Biochemist: A loop tryptophan, flanked by prolines and phenylalanines, marks this site on the Nudix hydrolase domain of Escherichia coli NudC, the NAD-capped RNA hydrolase.

The target is: PQIAPCIIVAIRRDDSILLAQHTRHRNGVHTVLAGFVEVGETLEQAVAREVMEESGIKVKNLRYVTSQPWPFPQSLMTAFMAEYDSGDIVIDPKELLEANWYRYDDLPLLPPPGTVARRLIEDT

The starting nanobody is: EVQLVESGGGLVQPGRSLTLSCAASGFTIDGRLMGWYRQAPGKQRELVAAIRGGITYYADSVKGRFTISRDNAKNSIYLQMNSLRPEDTALYYCAAAFLPESLIYWGQGTQVTVSS

Folding the sequences together gives this model.
């Protein structure tokens, strides 16, 4: 098929959410994790792989939230909420400048309203 | 800073071949969704080819004639264009897609003109 599936995932731990600053976001925007699904993966497997590769942690209790088509080339973004399971944050410095747990009452600069990322952050 | 620099465009006769190059800086292309778009005068920018890992995509109009490839060591992607037609005349842009923002970064473009 011509559709390229990808995942976007917000990860909760207690009263906090995992947010990361990508290398391209020098302005300080922090957001959730995302990546493309690889050949042979389920969506759940892609979530686990991307989270491990980018942040070093394991997650559990994935819950599908929504999906959104995206025009490059014909991508389908699938959005998940997940819960922290185990591990310490170890970032992939090729992707991220920083990642940390942020309390919902003390969030950093976020993506614009109306984005899927913003919806996931607000959908607690 | 993300930058994409295209090269290799030019004037060629119909039926000939041309190879476009796109050098990326500010990020590693390995694993990323990269592609080539083109825009002819008076038309919308259209996807020509895309590559992510080992998966490639081609527009129907170029399938069998164009080949996208990547060289991770040179942090570059290429578009081999064979059997060129006047309809392939366009400004060709390298593109990189970034998640989670669903952003597309563009190069400045390289002109390909196919004419007698």
């Amino acid at each position: 098929p011509q559709i390229a599936p990808c995942i976007i995932v917000a990860i909760r731990r207690d009263d906090s959410i995992l947010l990361a600053q990508h290398t391209r976001h020098r302005n300080g925007v922090h957001t959730v994790l995302a990546g493309f699904v690889e050949v042979g993966e389920t969506l759940e497997q892609a979530v686990a792989r991307e989270v491990m590769e980018e942040s070093g942690i394991k997650v559990k209790n994935l819950r599908y939230v929504t999906s959104q088509p995206w025009p490059f080339p014909q991508s389908l973004m699938t959005a998940f909420m997940a819960e922290y399971d185990s591990g310490d944050i170890v970032i992939d410095p090729k992707e991220l400048l920083e990642a940390n747990w942020y309390r919902y009452d003390d969030l950093p600069l976020l993506p614009p309203p109306g984005t899927v990322a913003r919806r996931l952050i607000e959908d607690t | 800073e993300v930058q994409l620099v295209e090269s290799g465009g030019g004037l060629v006769q119909p039926g000939r071949s041309l190879t476009l190059s796109c050098a990326a800086s500010g990020f590693t292309i390995d694993g990323r969704l990269m592609g080539w778009y083109r825009q002819a005068p008076g038309k919308q920018r259209e996807l020509v080819a895309a590559i992510r890992g080992g998966i490639t995509y081609y527009a129907d109009s170029v399938k069998g004639r164009f080949t996208i490839s990547r060289d991770n060591a040179k942090n570059s992607i290429y578009l081999q264009m064979n059997s060129l037609r006047p309809e392939d005349t366009a400004l060709y842009y390298c593109a990189a897609a970034f998640l989670p923002e669903s952003l597309i970064y563009w190069g400045q473009g390289t002109q390909v003109t196919v004419s007698s």

Structural biologist: Every structure and outcome here is a model's prediction, plausible but unmeasured. Numbering runs sequentially along each chain, without an antibody scheme, and swaps are always in the binder.

Biochemist: In CDR1, Arg32 forms a salt bridge with target Glu95 but lies near target Arg24. Would Arg32Lys make the binder better?

Structural biologist: Probably, yes, and it becomes the best design so far. Lysine has no lasting target contact. Easing repulsion from Arg24 may outweigh the lost bridge, though the contacts don't settle that.

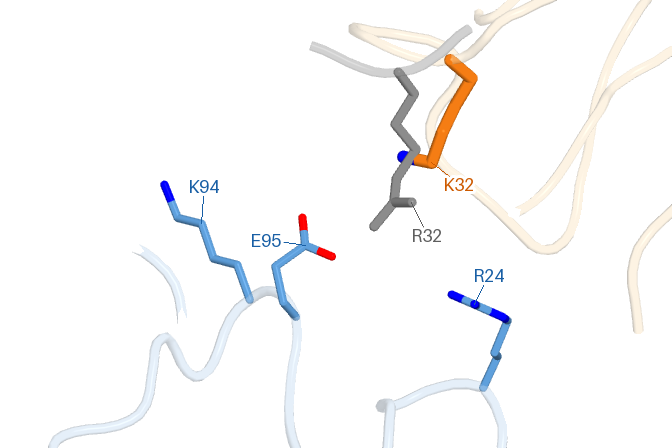
Arg32Lys near target Arg24, Lys94 and Glu95, with the old side chain gray, the new orange and target residues blue. Here and below, any dashes link polar atoms that lie close in one sampled model; the description keeps to bonds found in a majority of the models.

Biochemist: Ala50 in CDR2 rests against target Pro73. Would I regret ordering Ala50Trp?

Structural biologist: Not really; predicted binding is about unchanged, so alanine stays. Tryptophan hydrogen-bonds to target Gln74, but the binder's framework loses contact with target Phe72 and Pro73, perhaps cancelling the gain.

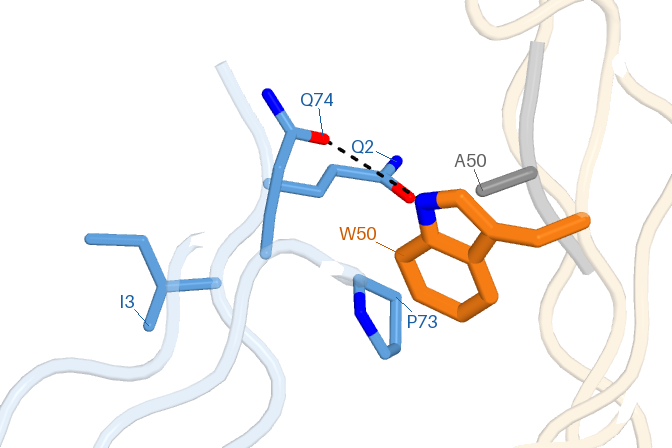
Ala50Trp with target Gln2, Ile3, Pro73 and Gln74.

Biochemist: Ile55 in CDR2 grazes target Val39. Is Ile55Met likely to reinforce the interaction?

Structural biologist: No, it's likely left as is, and isoleucine stays. Methionine reaches target Gln2 and Val39, apparently to little benefit.

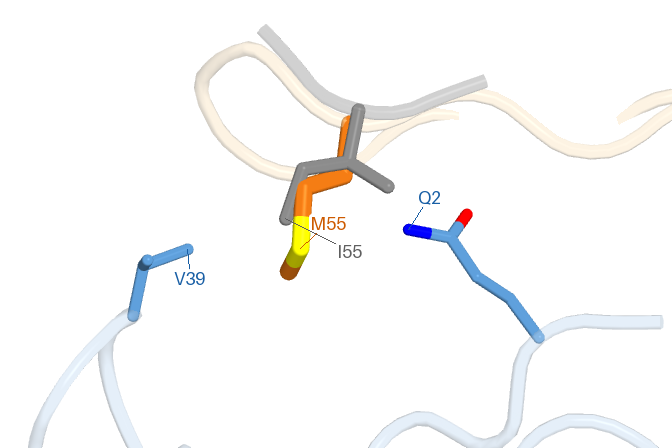
Ile55Met with target Gln2 and Val39.

Biochemist: In CDR3, Leu99 nestles among target Cys6, Phe36 and Trp70, and Pro100 against target Ile8, His22 and Thr31. How's binding affected by Leu99Asp + Pro100Val?

Structural biologist: Very negatively, in the prediction, and no reliable pose emerges. Burying a charge in a hydrophobic pocket is a plausible cause, but the trial doesn't separate the swaps.

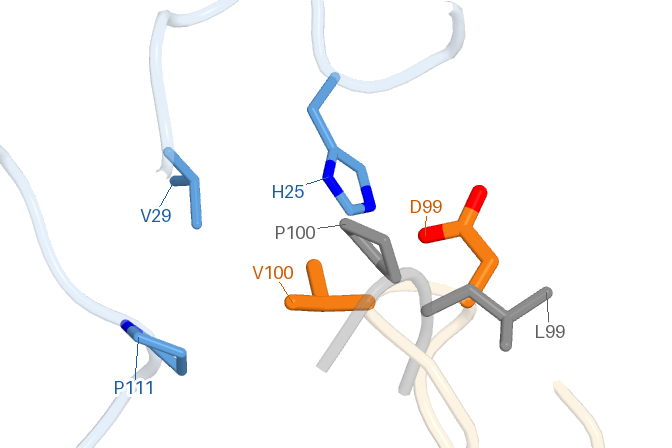
Leu99Asp + Pro100Val, the old binder overlaid on the new pose, with target His25, Val29 and Pro111.

Biochemist: Ser102 in CDR3 touches target Trp70. Is Ser102Gly an upgrade over the best design so far?

Structural biologist: No, it's a large predicted downgrade. The binder can't be placed with confidence; glycine may leave the loop too flexible.

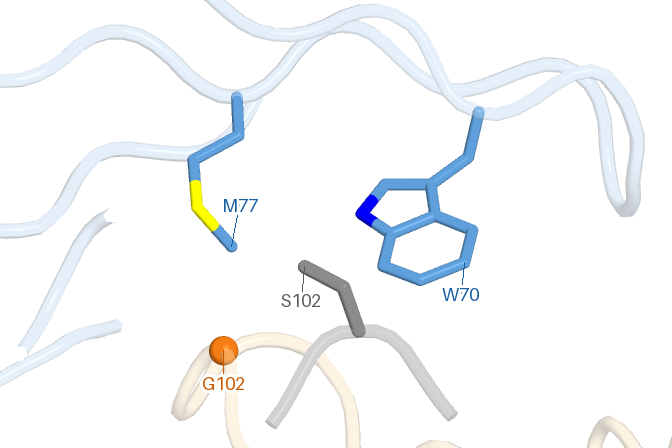
Ser102Gly with target Trp70 and Met77.

Biochemist: Pro100 still meets target Ile8, His22 and Thr31, while Leu103, also in CDR3, brushes target Trp70. Would Pro100Ser + Leu103Val make the binder better?

Structural biologist: Probably, yes, and both carry forward. Ser100 hydrogen-bonds to target His22 and Arg24 and, through its backbone, Thr31. Val103 settles against target Pro112. A small hydroxyl seems suited to those polar neighbours, though either swap could be responsible.

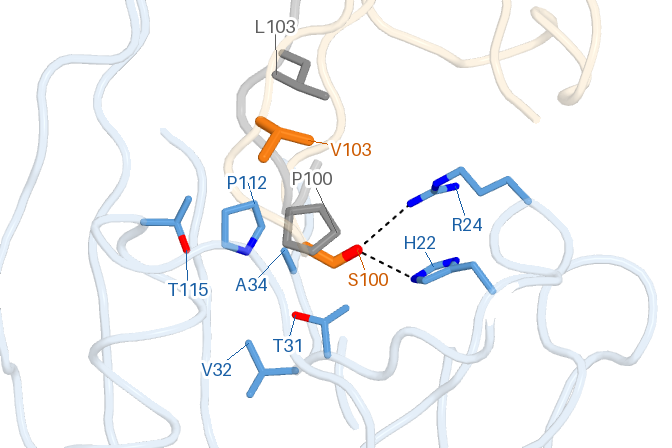
Pro100Ser + Leu103Val with target His22, Arg24, Thr31 and Pro112.

Biochemist: Given those three hydrogen bonds from Ser100, would I regret ordering Ser100Asp?

Structural biologist: Probably; predicted binding gets worse. Aspartate keeps the bonds to target His22 and Thr31 and forms a salt bridge with Arg24. Stripping water from its charge may cost more than the bridge repays.

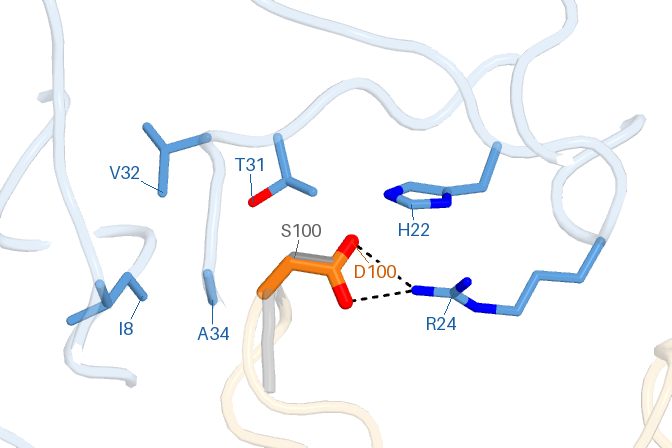
Ser100Asp with target His22, Arg24 and Thr31.

Biochemist: Ile55 now has no stable partner. Is the interaction likely to be reinforced by Ile55Val?

Structural biologist: No, likely left as is, so the swap isn't kept. Valine only skims target Gln2, which suggests a peripheral position.

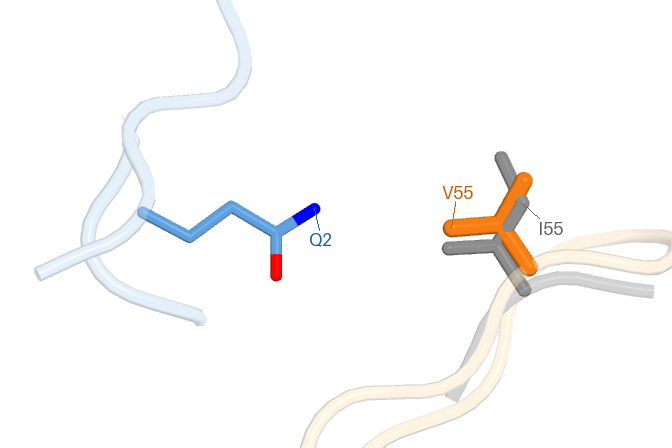
Ile55Val with target Gln2.

Biochemist: Gly53 in CDR2 also lacks a regular target contact. How's binding affected by Gly53Asp?

Structural biologist: Very positively, by prediction, giving a new best design so far. Aspartate has no regular contact either, so direct interactions don't explain it. Elsewhere, binder Leu33 gains target Pro71 and binder Tyr57 hydrogen-bonds to target Gln74, although binder Lys32 approaches target Arg24. Replacing glycine may steady CDR2.

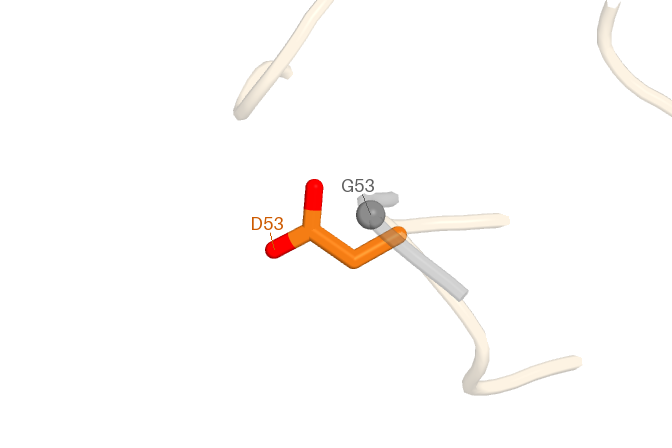
Gly53Asp, with no target residue close enough to draw.

Biochemist: Phe98 in CDR3 lies against target Arg24. Is Phe98Tyr an upgrade?

Structural biologist: No, it's a steep predicted downgrade. Tyrosine still meets Arg24, while binder Leu33 and Ala50 lose target Pro71 and Phe72, respectively. The hydroxyl may shift the pose, but the local contacts don't show why.

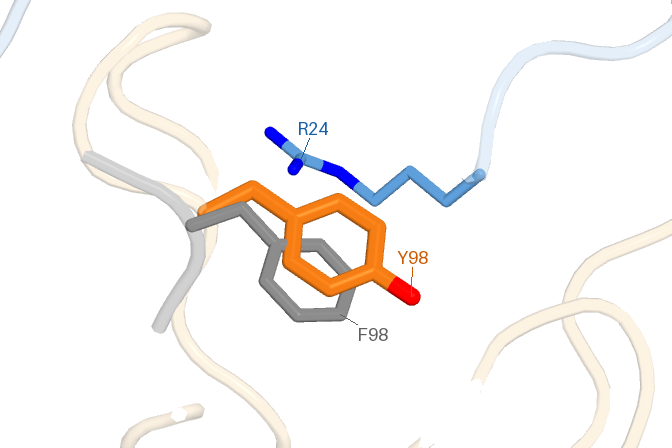
Phe98Tyr with target Arg24.

Biochemist: Gly31 in CDR1 grazes target Phe36. Glu101 in CDR3 makes a salt bridge to target Arg24 and both hydrogen-bonds to and leans on target His25. Would Gly31Leu + Glu101Asp make the binder better?

Structural biologist: Probably not; it looks far worse. Leucine finds no lasting partner, and aspartate keeps both polar links but loses the His25 packing. Shorter reach at 101 or added bulk at 31 could be responsible.

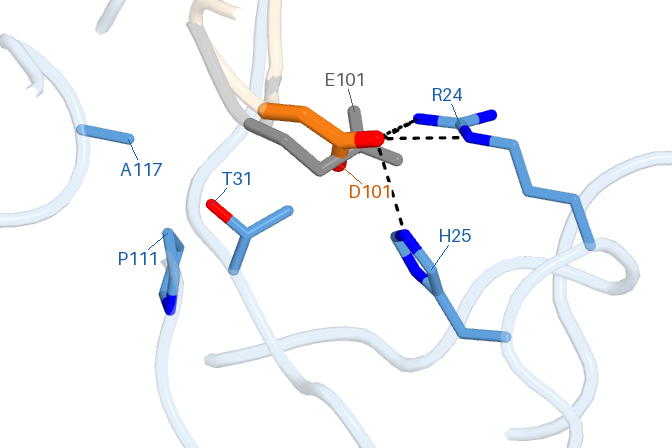
Glu101Asp with target Arg24, His25 and Thr31.

Biochemist: Val103 sits against target Pro112. Is Val103Glu something I'd regret ordering?

Structural biologist: Not really; expected binding is about the same, and valine stays. Glutamate merely brushes target His25 and Trp70, so its charge may remain comfortably in water.

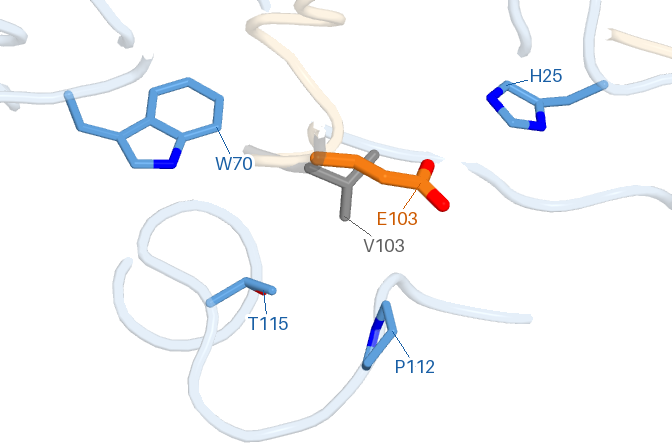
Val103Glu with target His25, Trp70 and Pro112.

Biochemist: Arg52 in CDR2 contacts target Phe36, and Ile104 in CDR3 contacts target Trp70 and Pro71. Is Arg52Met + Ile104Leu likely to reinforce the interaction?

Structural biologist: No, it's likely badly undermined. Methionine keeps Phe36, but leucine moves to target Phe72, and binder Tyr57 loses target Ile3 and Gln74. Either swap might disturb how this face fits.

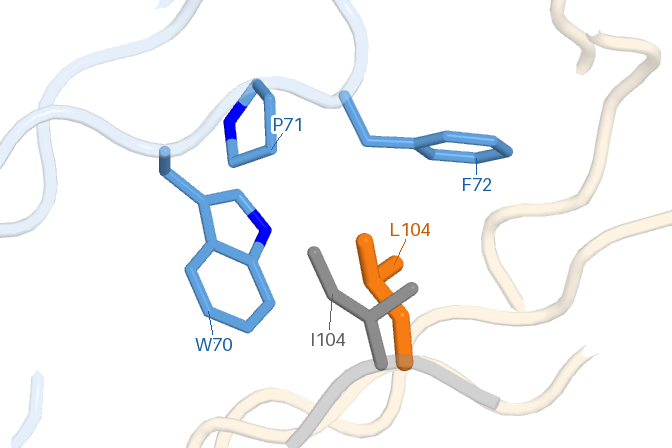
Ile104Leu with target Trp70, Pro71 and Phe72.

Biochemist: Leu99 fills the pocket around target Cys6, Phe36, Trp70 and Met77. Ser102 now touches target Thr115 and Val116 and bonds to the Ala117 backbone. How's binding affected by Leu99Ile + Ser102Tyr?

Structural biologist: It isn't, really, in the model, so neither is kept. Isoleucine gives up target Trp70 and Met77, while tyrosine picks both up and hydrogen-bonds to target Gln68 and the Val116 backbone. One swap may compensate for the other.

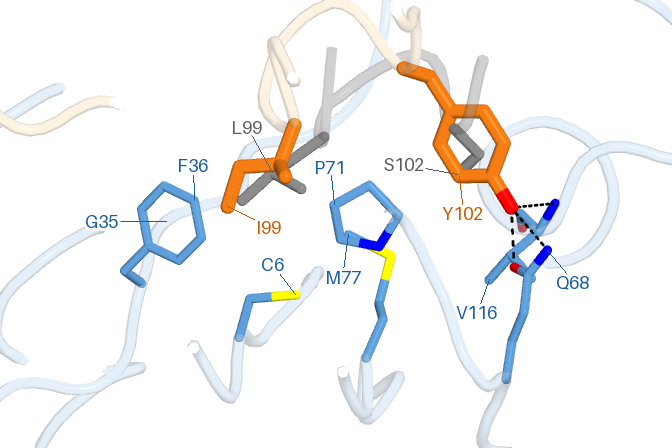
Leu99Ile + Ser102Tyr with target Cys6, Phe36, Gln68, Met77 and Val116.

Biochemist: Lys32 lies near target Arg24, and Ser100 bonds to that arginine and target Thr31. Is Lys32Ile + Ser100Glu an upgrade?

Structural biologist: No, it's a major computed downgrade. Isoleucine rests against Arg24, but glutamate loses the bond to it and approaches target Glu95. Repulsion between the acids may contribute, though neither swap is isolated.

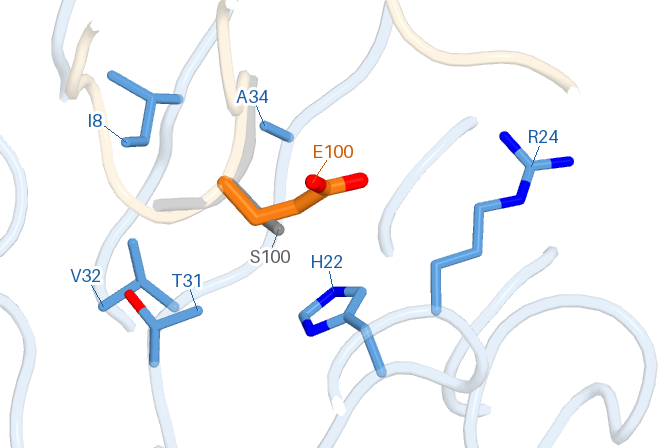
Ser100Glu with target His22, Arg24, Thr31 and Ala34.

Biochemist: Glu101 holds target Arg24 and His25. Would Glu101Trp make the binder better?

Structural biologist: Probably not; it looks much worse. Tryptophan spreads over target His25, Asn27, Val29 and Thr31, but the salt bridge and hydrogen bond vanish. Broader packing seems a poor substitute for them.

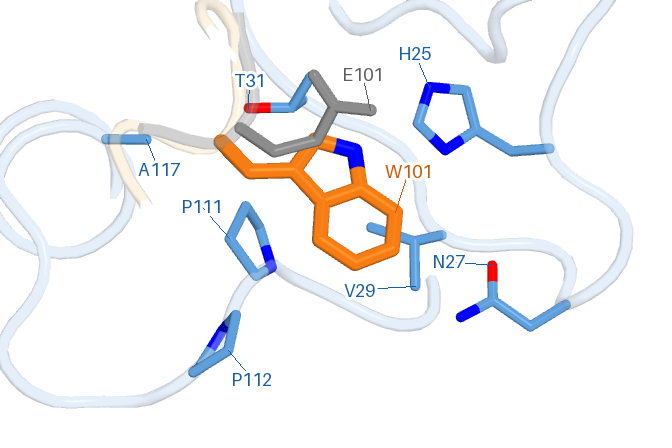
Glu101Trp with target His25, Asn27, Val29 and Thr31.

Biochemist: With Ser100 bonded to target Arg24 and Thr31, and Val103 on target Pro112, would I regret ordering Ser100Asp + Val103Tyr?

Structural biologist: Probably; modelled binding gets far worse. Aspartate again pairs with Arg24 and tyrosine keeps Pro112, but binder Leu33 loses target Phe36. Aspartate alone is unfavorable in the earlier trial, so it probably contributes here.

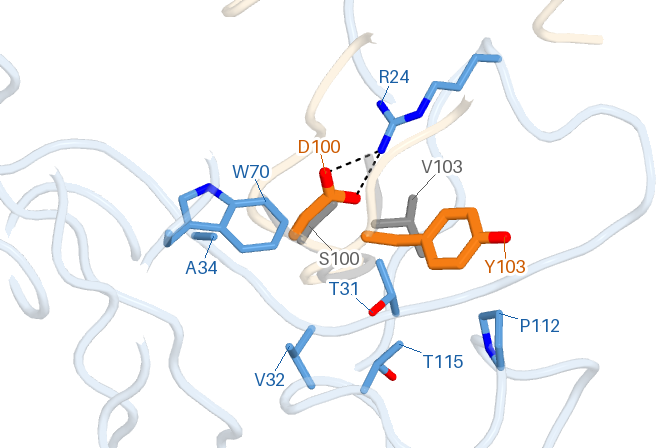
Ser100Asp + Val103Tyr with target Arg24, Thr31, Trp70 and Pro112.

Biochemist: Glu101 engages target Arg24 and His25, and Ser102 the target stretch from Thr115 to Ala117. Is Glu101Thr + Ser102Met likely to reinforce the interaction?

Structural biologist: No, it's likely undermined. Threonine touches target His25 and Thr31 without a salt bridge. Methionine adds target Ile8 and Trp70 but drops the Ala117 bond. The lost polar links may outweigh the added packing.

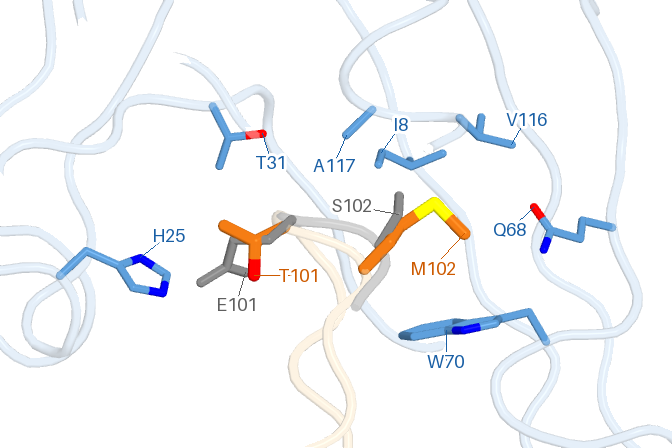
Glu101Thr + Ser102Met with target Ile8, His25, Thr31, Trp70 and Val116.

Biochemist: Which design comes out best overall?

Structural biologist: The one carrying Arg32Lys + Gly53Asp + Pro100Ser + Leu103Val. It is predicted to bind far better than the start, with moderate confidence in its interface.

Its sequence is: EVQLVESGGGLVQPGRSLTLSCAASGFTIDGKLMGWYRQAPGKQRELVAAIRDGITYYADSVKGRFTISRDNAKNSIYLQMNSLRPEDTALYYCAAAFLSESVIYWGQGTQVTVSS

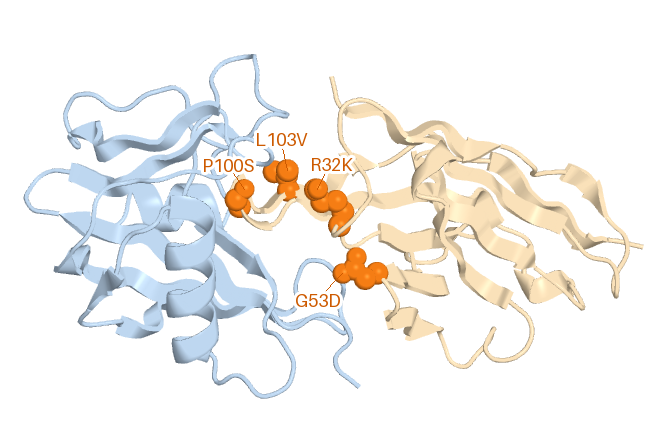
The final complex, with the target pale blue, the binder pale orange and side chains that differ from the start as orange spheres.

Biochemist: So what does this target want from a binder?

Structural biologist: The predictions favor a CDR3 with a hydrophobic anchor beside well-placed polar groups. Binder Leu99 fills the pocket lined by target Cys6, Phe36, Trp70 and Met77. Binder Phe98, a small neutral Ser100 and a long acidic Glu101 gather around target Arg24, with the glutamate also holding target His25. Binder Ser102 bonds to the target backbone, although tyrosine is tolerated there alongside Ile99.

Around that core, binder Leu33, Tyr37, Leu47, Ala50, Arg52 and Ile104 cover target Phe36 and the loop from Trp70 to Phe72, while binder Tyr57 bonds to target Gln74. The model also prefers lysine to arginine at binder position 32, and aspartate to glycine at 53 despite no direct contact. Positions 55 and 103 allow some variation.

The predictions argue against acids at 100, tyrosine at 98, tryptophan at 101 and glycine at 102. Paired swaps also cast doubt on a charge at 99, a shorter side chain at 101, and changing Arg52 and Ile104 together.